Designing a minibinder against a bacterial thioredoxin domain

The target was a thioredoxin domain-containing protein from Pseudomonadota, possibly a single domain of it.

Target sequence: MNTNYASTEPSRAEVDGLPGPTLVEFGAPWCGICKAAQPLIAQALDGAKPLRHLKIEDGSGRPLGRSYGIKLWPTLIFLRDGQEVGRLVRPTSVDAISDELTRLAQPA

Starting 90-residue binder: FANMSLDEKAEMFDNMTVAELKEMARKVERIMGVPPPKGKFPDSEDFRRTMMNYALDQEDYMLRAGGRLRRARREFNREMDRFARIAAAR

Backbone model:
Amino acid sequence: MNTNYASTEPSRAEVDGLPGPTLVEFGAPWCGICKAAQPLIAQALDGAKPLRHLKIEDGSGRPLGRSYGIKLWPTLIFLRDGQEVGRLVRPTSVDAISDELTRLAQPA
Amino acid sequence: FANMSLDEKAEMFDNMTVAELKEMARKVERIMGVPPPKGKFPDSEDFRRTMMNYALDQEDYMLRAGGRLRRARREFNREMDRFARIAAAR
Repeated sequence: MNTNYASTEPSRAEVDGLPGPTLVEFGAPWCGICKAAQPLIAQALDGAKPLRHLKIEDGSGRPLGRSYGIKLWPTLIFLRDGQEVGRLVRPTSVDAISDELTRLAQPA
Repeated sequence: FANMSLDEKAEMFDNMTVAELKEMARKVERIMGVPPPKGKFPDSEDFRRTMMNYALDQEDYMLRAGGRLRRARREFNREMDRFARIAAAR
């Protein structure tokens, strides 16, 4: 599980090309709600099969988040082979995250 | 404001002008003592998203603090209700 925001943001084309299941976590380092969600995300990921986790900073001049229409932080984007199959906006429970991870692990 | 859904709150912020967002951020900072994030805002939408998340982050902090911030929470909600009424009038 990633606990730090990526030092550089991948392009949308790079993300669209990622094989298999991916969780993209958008947030900001100053965001207290994002920090509060970290243990929920960690617990859900600990109980799930391993998958790619991208922790991406969003904000002023951050095109990746803009391309996904991110408005509120944190937002979790669930990708299968680079295609968005779900999202959670400001998740407040482990169960909500775990349900999406379970769905993502199922065959298309 | 406190009884609004997250979607309703987001719509409220979408209907606020830049000047109203600036006034809101100043009042939230005065109430909470935490400044809004600084930075270059290439357009008003980047500014709006940042101020929206700042205000909601302060609301969440007050809710998690419980009764320790009761006065600040009442004052915050009073100001947000005022902005909600202004936004709804449009």

The target site was mostly loop, comprising W30 to I33, A36, D58 to G61, R66, I70 to W73, and R90. All structures and binding outcomes here were computed, not measured. Each design was made from the current lead, the best so far. Mutated positions belong to the binder, and the residues they touched to the target.

1. The first design changed K to Q at position 40 and R to V at position 64. The loop lysine's backbone had hydrogen-bonded to S60, and the helix 3 arginine had grazed A36. Predicted binding was about the same, so the starting design stayed. Glutamine kept the bond, presumably because it needed only backbone, while valine made no lasting contact.

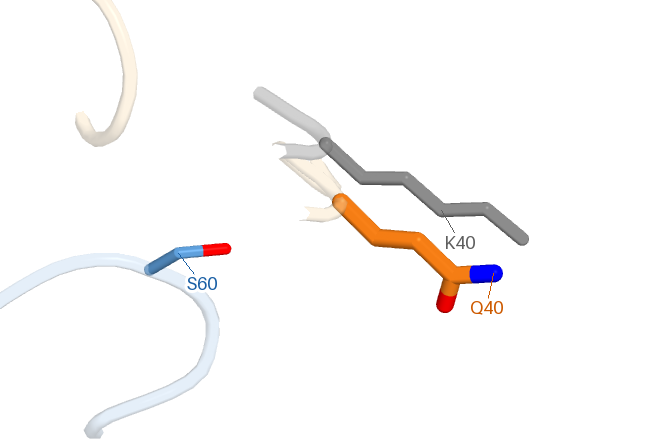
K to Q at position 40, with the old side chain gray, the new one orange and target S60 blue. Dashes in these pictures mark polar contacts in a single prediction; the discussion ignores those that don't recur across predictions.

2. Next came P to K at loop position 42 and T to V at position 50 in helix 3. Proline had brushed S60 and G61, and threonine W30. A large predicted gain made this the current lead. Lysine only skimmed S60, whereas valine rested against G59. Trading a hydroxyl for a methyl may have improved the fit against glycine, though neither mutation was tested alone.

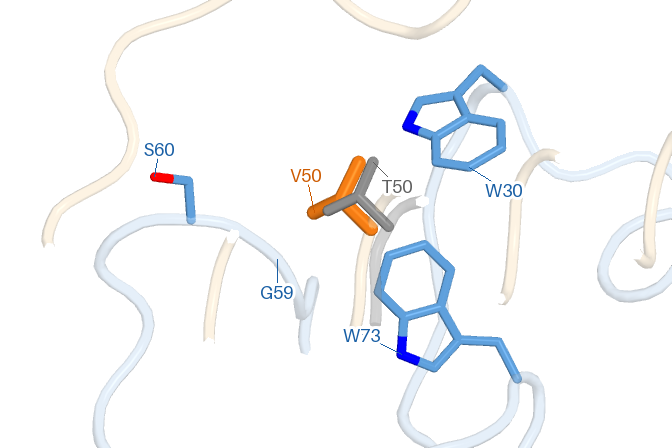
T to V at position 50, with target W30, G59, S60 and W73.

3. V to F at position 50 was paired with L to E at position 56, also in helix 3. Valine had lain against G59, and leucine had lightly touched I33, L72 and R90. The design was predicted to bind far worse and could not be placed reliably. The ring may have been too bulky, or the charge unsuited to largely nonpolar neighbors.

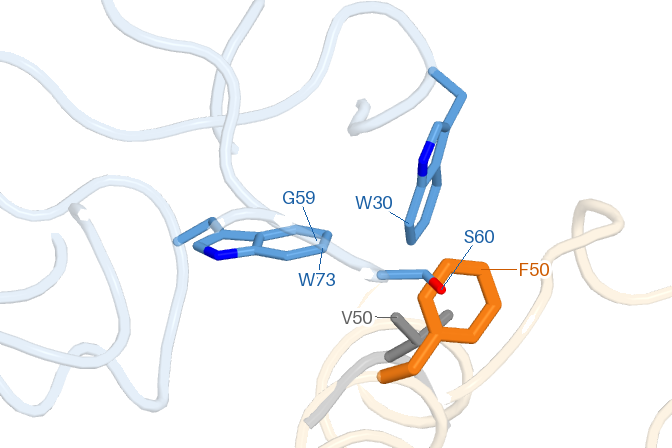
V to F at position 50, with target W30, G59, S60 and W73.

4. Helix 3 received V to S at position 50, N to G at position 53 and R to L at position 64. Valine had contacted G59 and arginine, faintly, A36. Asparagine had hydrogen-bonded to the K71 and W73 backbone and leaned on L72 and W73. This came out far behind in the prediction, without a dependable pose. Glycine's inability to make those side-chain bonds was one plausible cause.

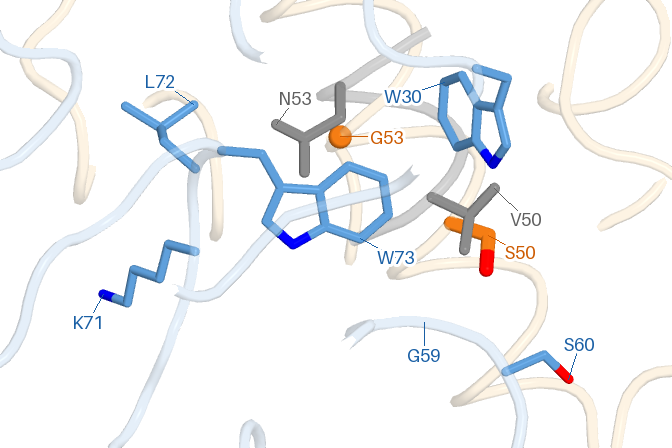
N to G at position 53 and V to S at position 50, with target W30, G59, S60 and K71 to W73.

5. This design combined F to M at loop position 41 with D to F at position 46 in helix 3. Both old residues had touched S60, and aspartate had also bonded to the G61 backbone and formed a salt bridge with R66. The predicted loss was large. Methionine made no stable contact, and the new phenylalanine lay against G59, S60 and W73. Losing the polar links probably hurt, and binder R49 and V50 also left G59.

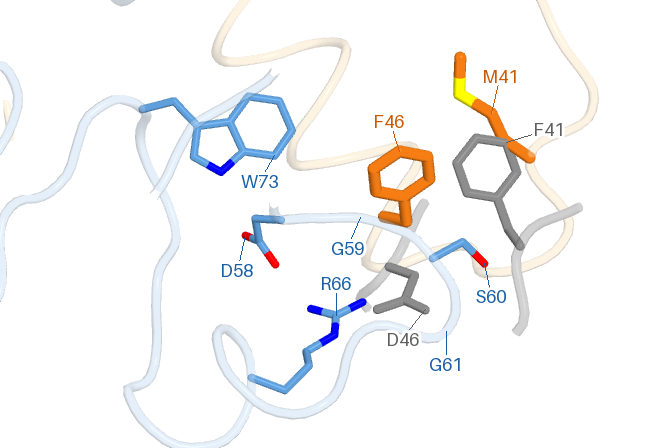
D to F at position 46 and F to M at position 41, with target D58 to G61, R66 and W73.

6. The mutations were P to V at loop position 37, E to D at position 45 in helix 3 and N to F at position 53. The old residues had met W30, R66 and the K71 to W73 stretch, respectively. Together the changes were predicted to be severely damaging, and no reliable complex emerged. Phenylalanine, like glycine, lacks asparagine's hydrogen-bonding amide, which may have contributed.

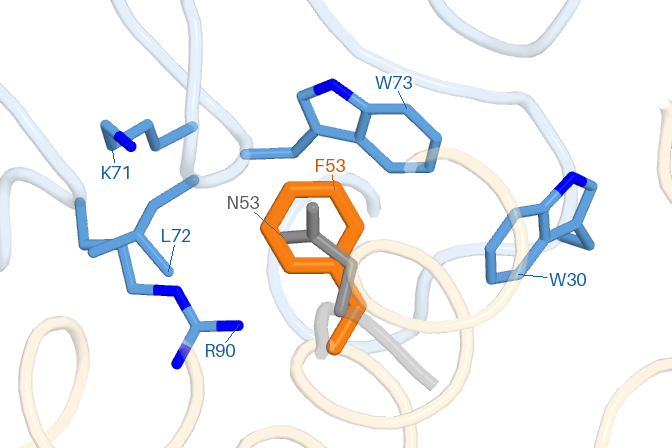
N to F at position 53, with target W30, K71 to W73 and R90.

7. V to P at position 18 in helix 2 accompanied K to E at position 40. Valine had made no regular contact, while lysine's backbone had bonded to S60. The pair was predicted to be tolerated, with little change, and was not kept. The bond survived charge reversal, again suggesting that this side chain mattered little.

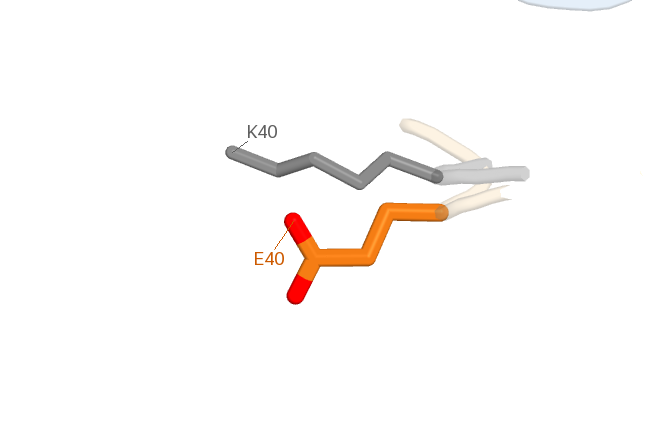
K to E at position 40, with no target residue near enough to draw.

8. V to T at position 50 came with Y to H at position 61 in helix 3. Valine had sat against G59, and tyrosine had no consistent partner. The design was less likely to bind, by the model. Threonine merely grazed W30, S60 and W73, and histidine engaged nothing steadily. Alongside design 2, this suggested a preference for valine at position 50.

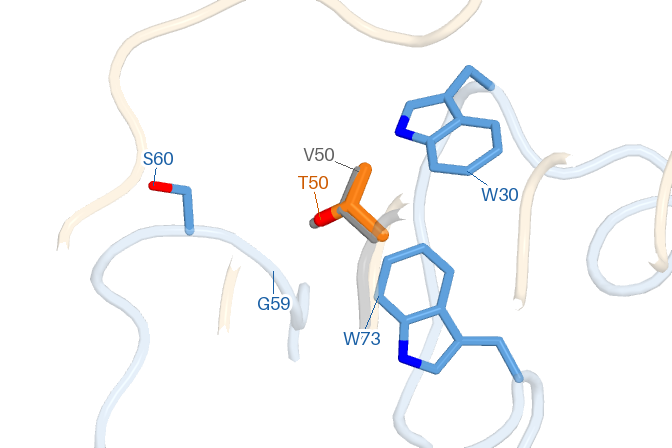
V to T at position 50, with target W30, G59, S60 and W73.

9. Helix 3 took D to W at position 57 and R to W at position 64. Aspartate had touched C31 and I33 and hydrogen-bonded to the G32 and I33 backbone, while arginine had brushed A36. Predicted binding fell sharply, leaving no trustworthy pose. The carboxylate probably capped exposed amides at the start of a target helix, which tryptophan could not do.

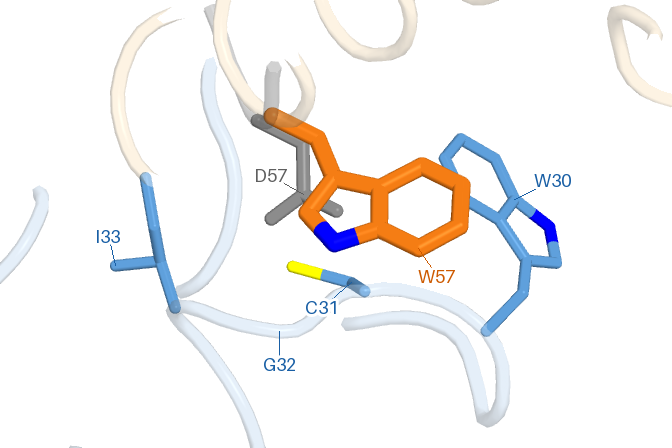
D to W at position 57, with target W30 to I33.

10. D to Q at position 46 and R to Q at position 49 neutralized two helix 3 charges. Aspartate had engaged S60, G61 and R66. Arginine had formed a salt bridge with D58 and bonded to the G59 and I70 backbone. The design was predicted to bind worse. The glutamines hydrogen-bonded to G61, D58 and I70, but these neutral links apparently could not replace the charged ones.

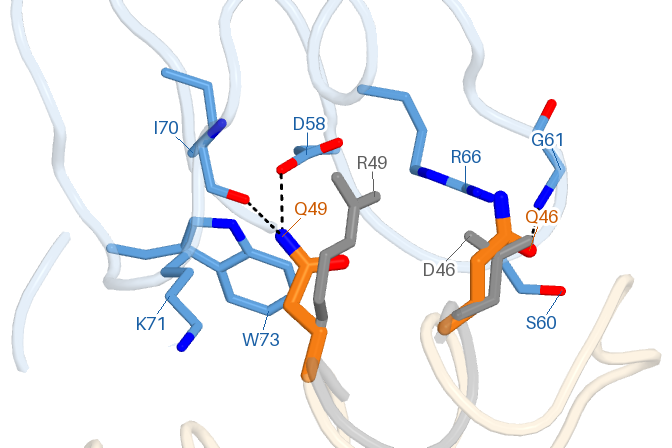
D to Q at position 46 and R to Q at position 49, with target D58, G61, R66 and I70.

11. D to E at position 14 in helix 1 joined M to R at position 52 in helix 3. Aspartate had made a salt bridge with K71, and methionine had rested on K71 and L72. This came out behind in the prediction. Glutamate scarcely reached K71, while arginine kept the packing and added a bond to K71's backbone. Its positive charge beside lysine may have been unfavorable.

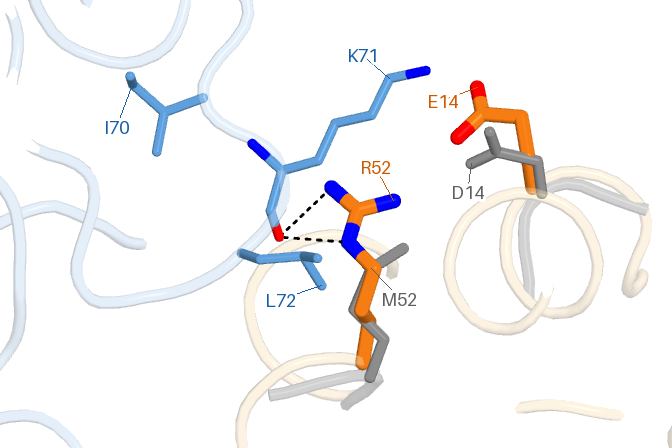
M to R at position 52 and D to E at position 14, with target I70, K71 and L72.

12. Next were A to Q at position 10 in helix 1 and Y to W at position 54 in helix 3. Alanine had just reached L72, and tyrosine had lain against W30. Predicted to bind better, this became the current lead. Glutamine packed against K71 and L72, tryptophan stayed on W30, and binder K42 gained a backbone bond to S60. Either larger side chain might have covered the target better.

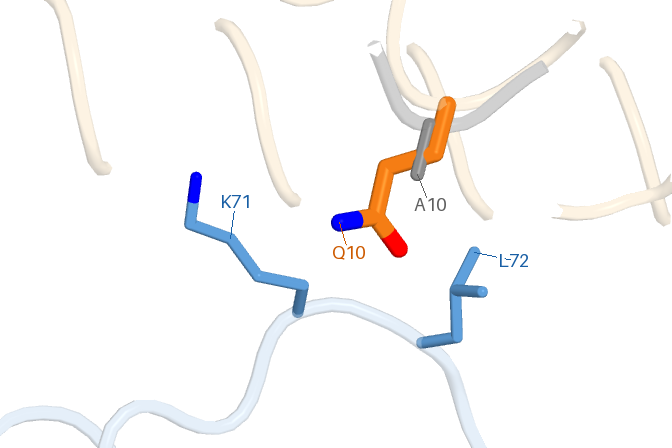
A to Q at position 10, with target K71 and L72.

13. This design carried M to Y at position 52 and L to W at position 56. Methionine had contacted K71 and L72, and leucine had skimmed I33, L72 and R90. A large predicted loss followed. Tyrosine met only L72, tryptophan met L72 and R90, and binder K42 lost its S60 bond. The two rings may have crowded L72.

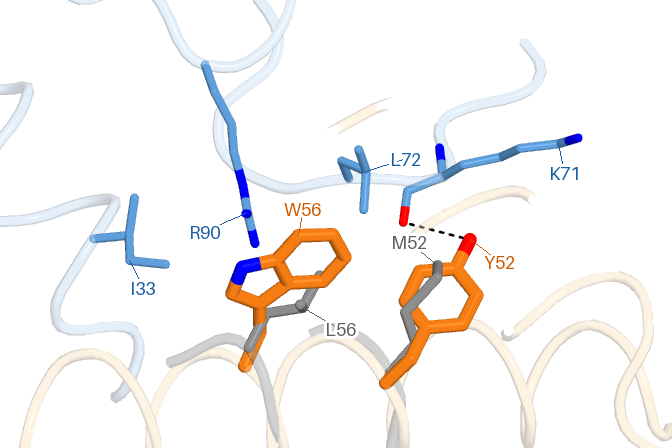
M to Y at position 52 and L to W at position 56, with target I33, K71, L72 and R90.

14. K to E at position 22 in helix 2, G to Q at loop position 39 and Y to V at position 61 replaced residues without persistent contacts. The set was predicted to be advantageous and became the current lead. Only glutamine reached the target, brushing W30 and S60. Binder D46 gained an S60 hydrogen bond, binder K40 lost one, and binder D43 and E45 left R66. These shifts did not clearly explain the gain.

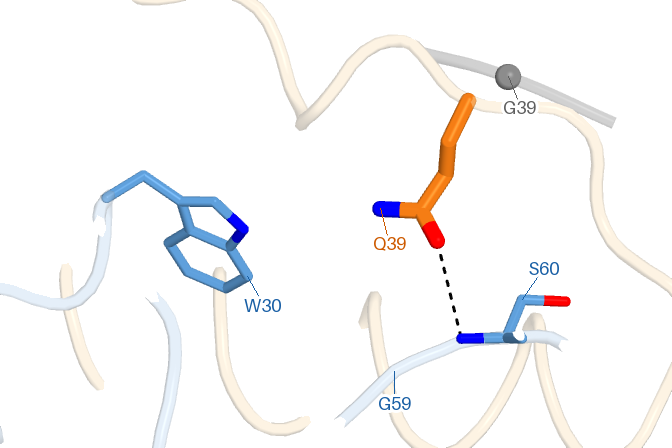
G to Q at position 39, with target W30, G59 and S60.

15. L to R at position 6 in helix 1 was combined with K to R at position 40. Leucine had nestled against L72 and R90, while lysine by now only grazed S60. The design was far less likely to bind, by the model, and its placement was uncertain. Since position 40 had accepted other changes, a positive charge near R90 was the likelier cause.

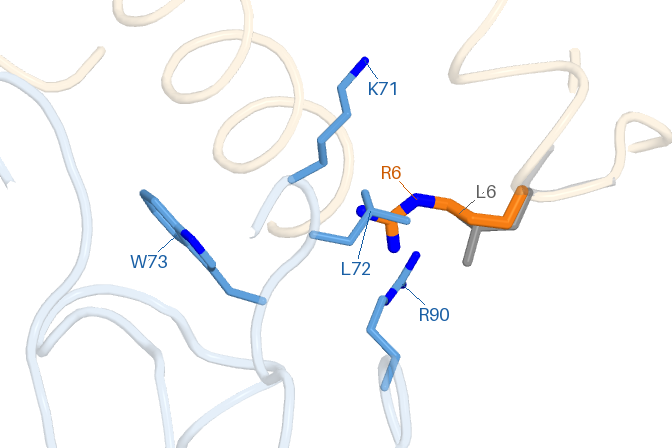
L to R at position 6, overlaid on the earlier design's pose, with target K71 to W73 and R90.

16. D to N at position 14 came with L to F at position 56. Aspartate had paired with K71, and leucine had lightly met I33, L72 and R90. The prediction was roughly level, and the current lead stayed. Asparagine lost K71, phenylalanine settled on L72, and binder L6 left R90. Perhaps the salt bridge mattered little, or the new packing offset its loss.

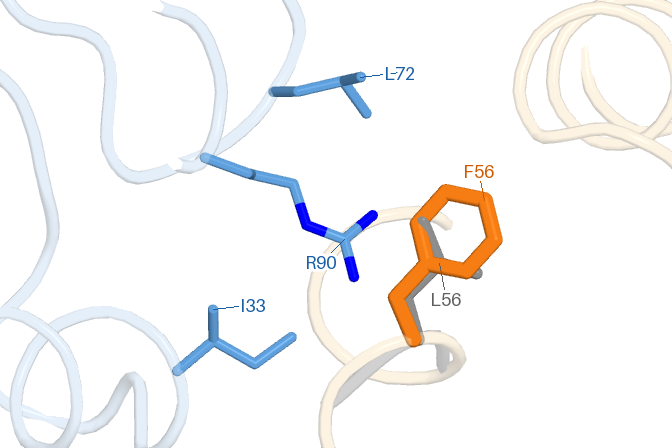
L to F at position 56, with target I33, L72 and R90.

17. The mutations were F to E at position 41, K to Q at position 42 and N to I at position 53. Phenylalanine had brushed S60, lysine had engaged S60 and G61, and asparagine had bonded to the K71 and W73 backbone. The design was predicted to bind far worse. Glutamate still grazed S60, glutamine lost contact, and isoleucine touched K71 and W73 without hydrogen bonds. Those losses may have outweighed the salt bridges regained with D58 and R66.

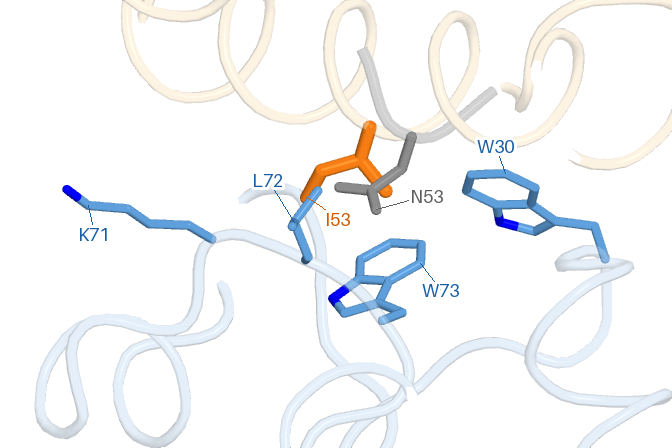
N to I at position 53, with target W30 and K71 to W73.

Design 14 was the best overall, carrying the mutations of designs 2, 12 and 14. It was predicted to bind far better than the start, with a confidently modelled interface.

Final sequence: FANMSLDEKQEMFDNMTVAELEEMARKVERIMGVPPPKQKFKDSEDFRRVMMNWALDQEDVMLRAGGRLRRARREFNREMDRFARIAAAR

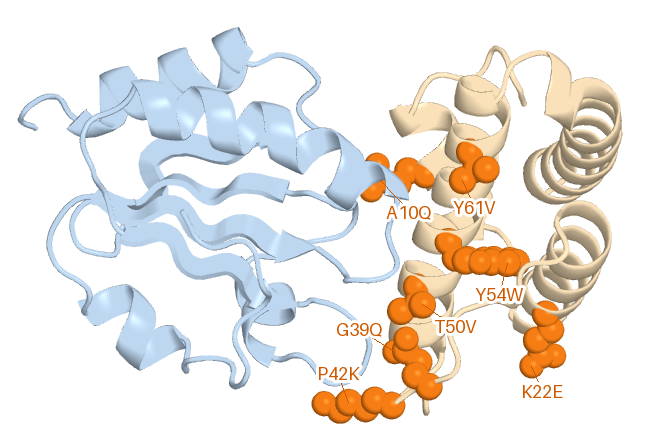
The final complex, with the target pale blue, the binder pale orange and side chains that differ from the start as orange spheres.

The predictions favored a binder whose helix 3 offered short polar side chains to the target backbone: D46 to G61, N53 to K71 and W73, and D57 to G32 and I33. Around these, they favored a small nonpolar valine at position 50 against G59, and leucine at position 6 and methionine at position 52 against L72. The best design also placed glutamine at position 10 on L72, proline at position 37 and tryptophan at position 54 on W30, and kept arginine at position 49, though without its D58 salt bridge.

The predictions disfavored designs that replaced those backbone-bonding residues, made position 50 polar or bulky, put arginine at position 6 or 52, or set large rings at both 52 and 56. Because mutations always came in groups, each single-position preference remained an inference.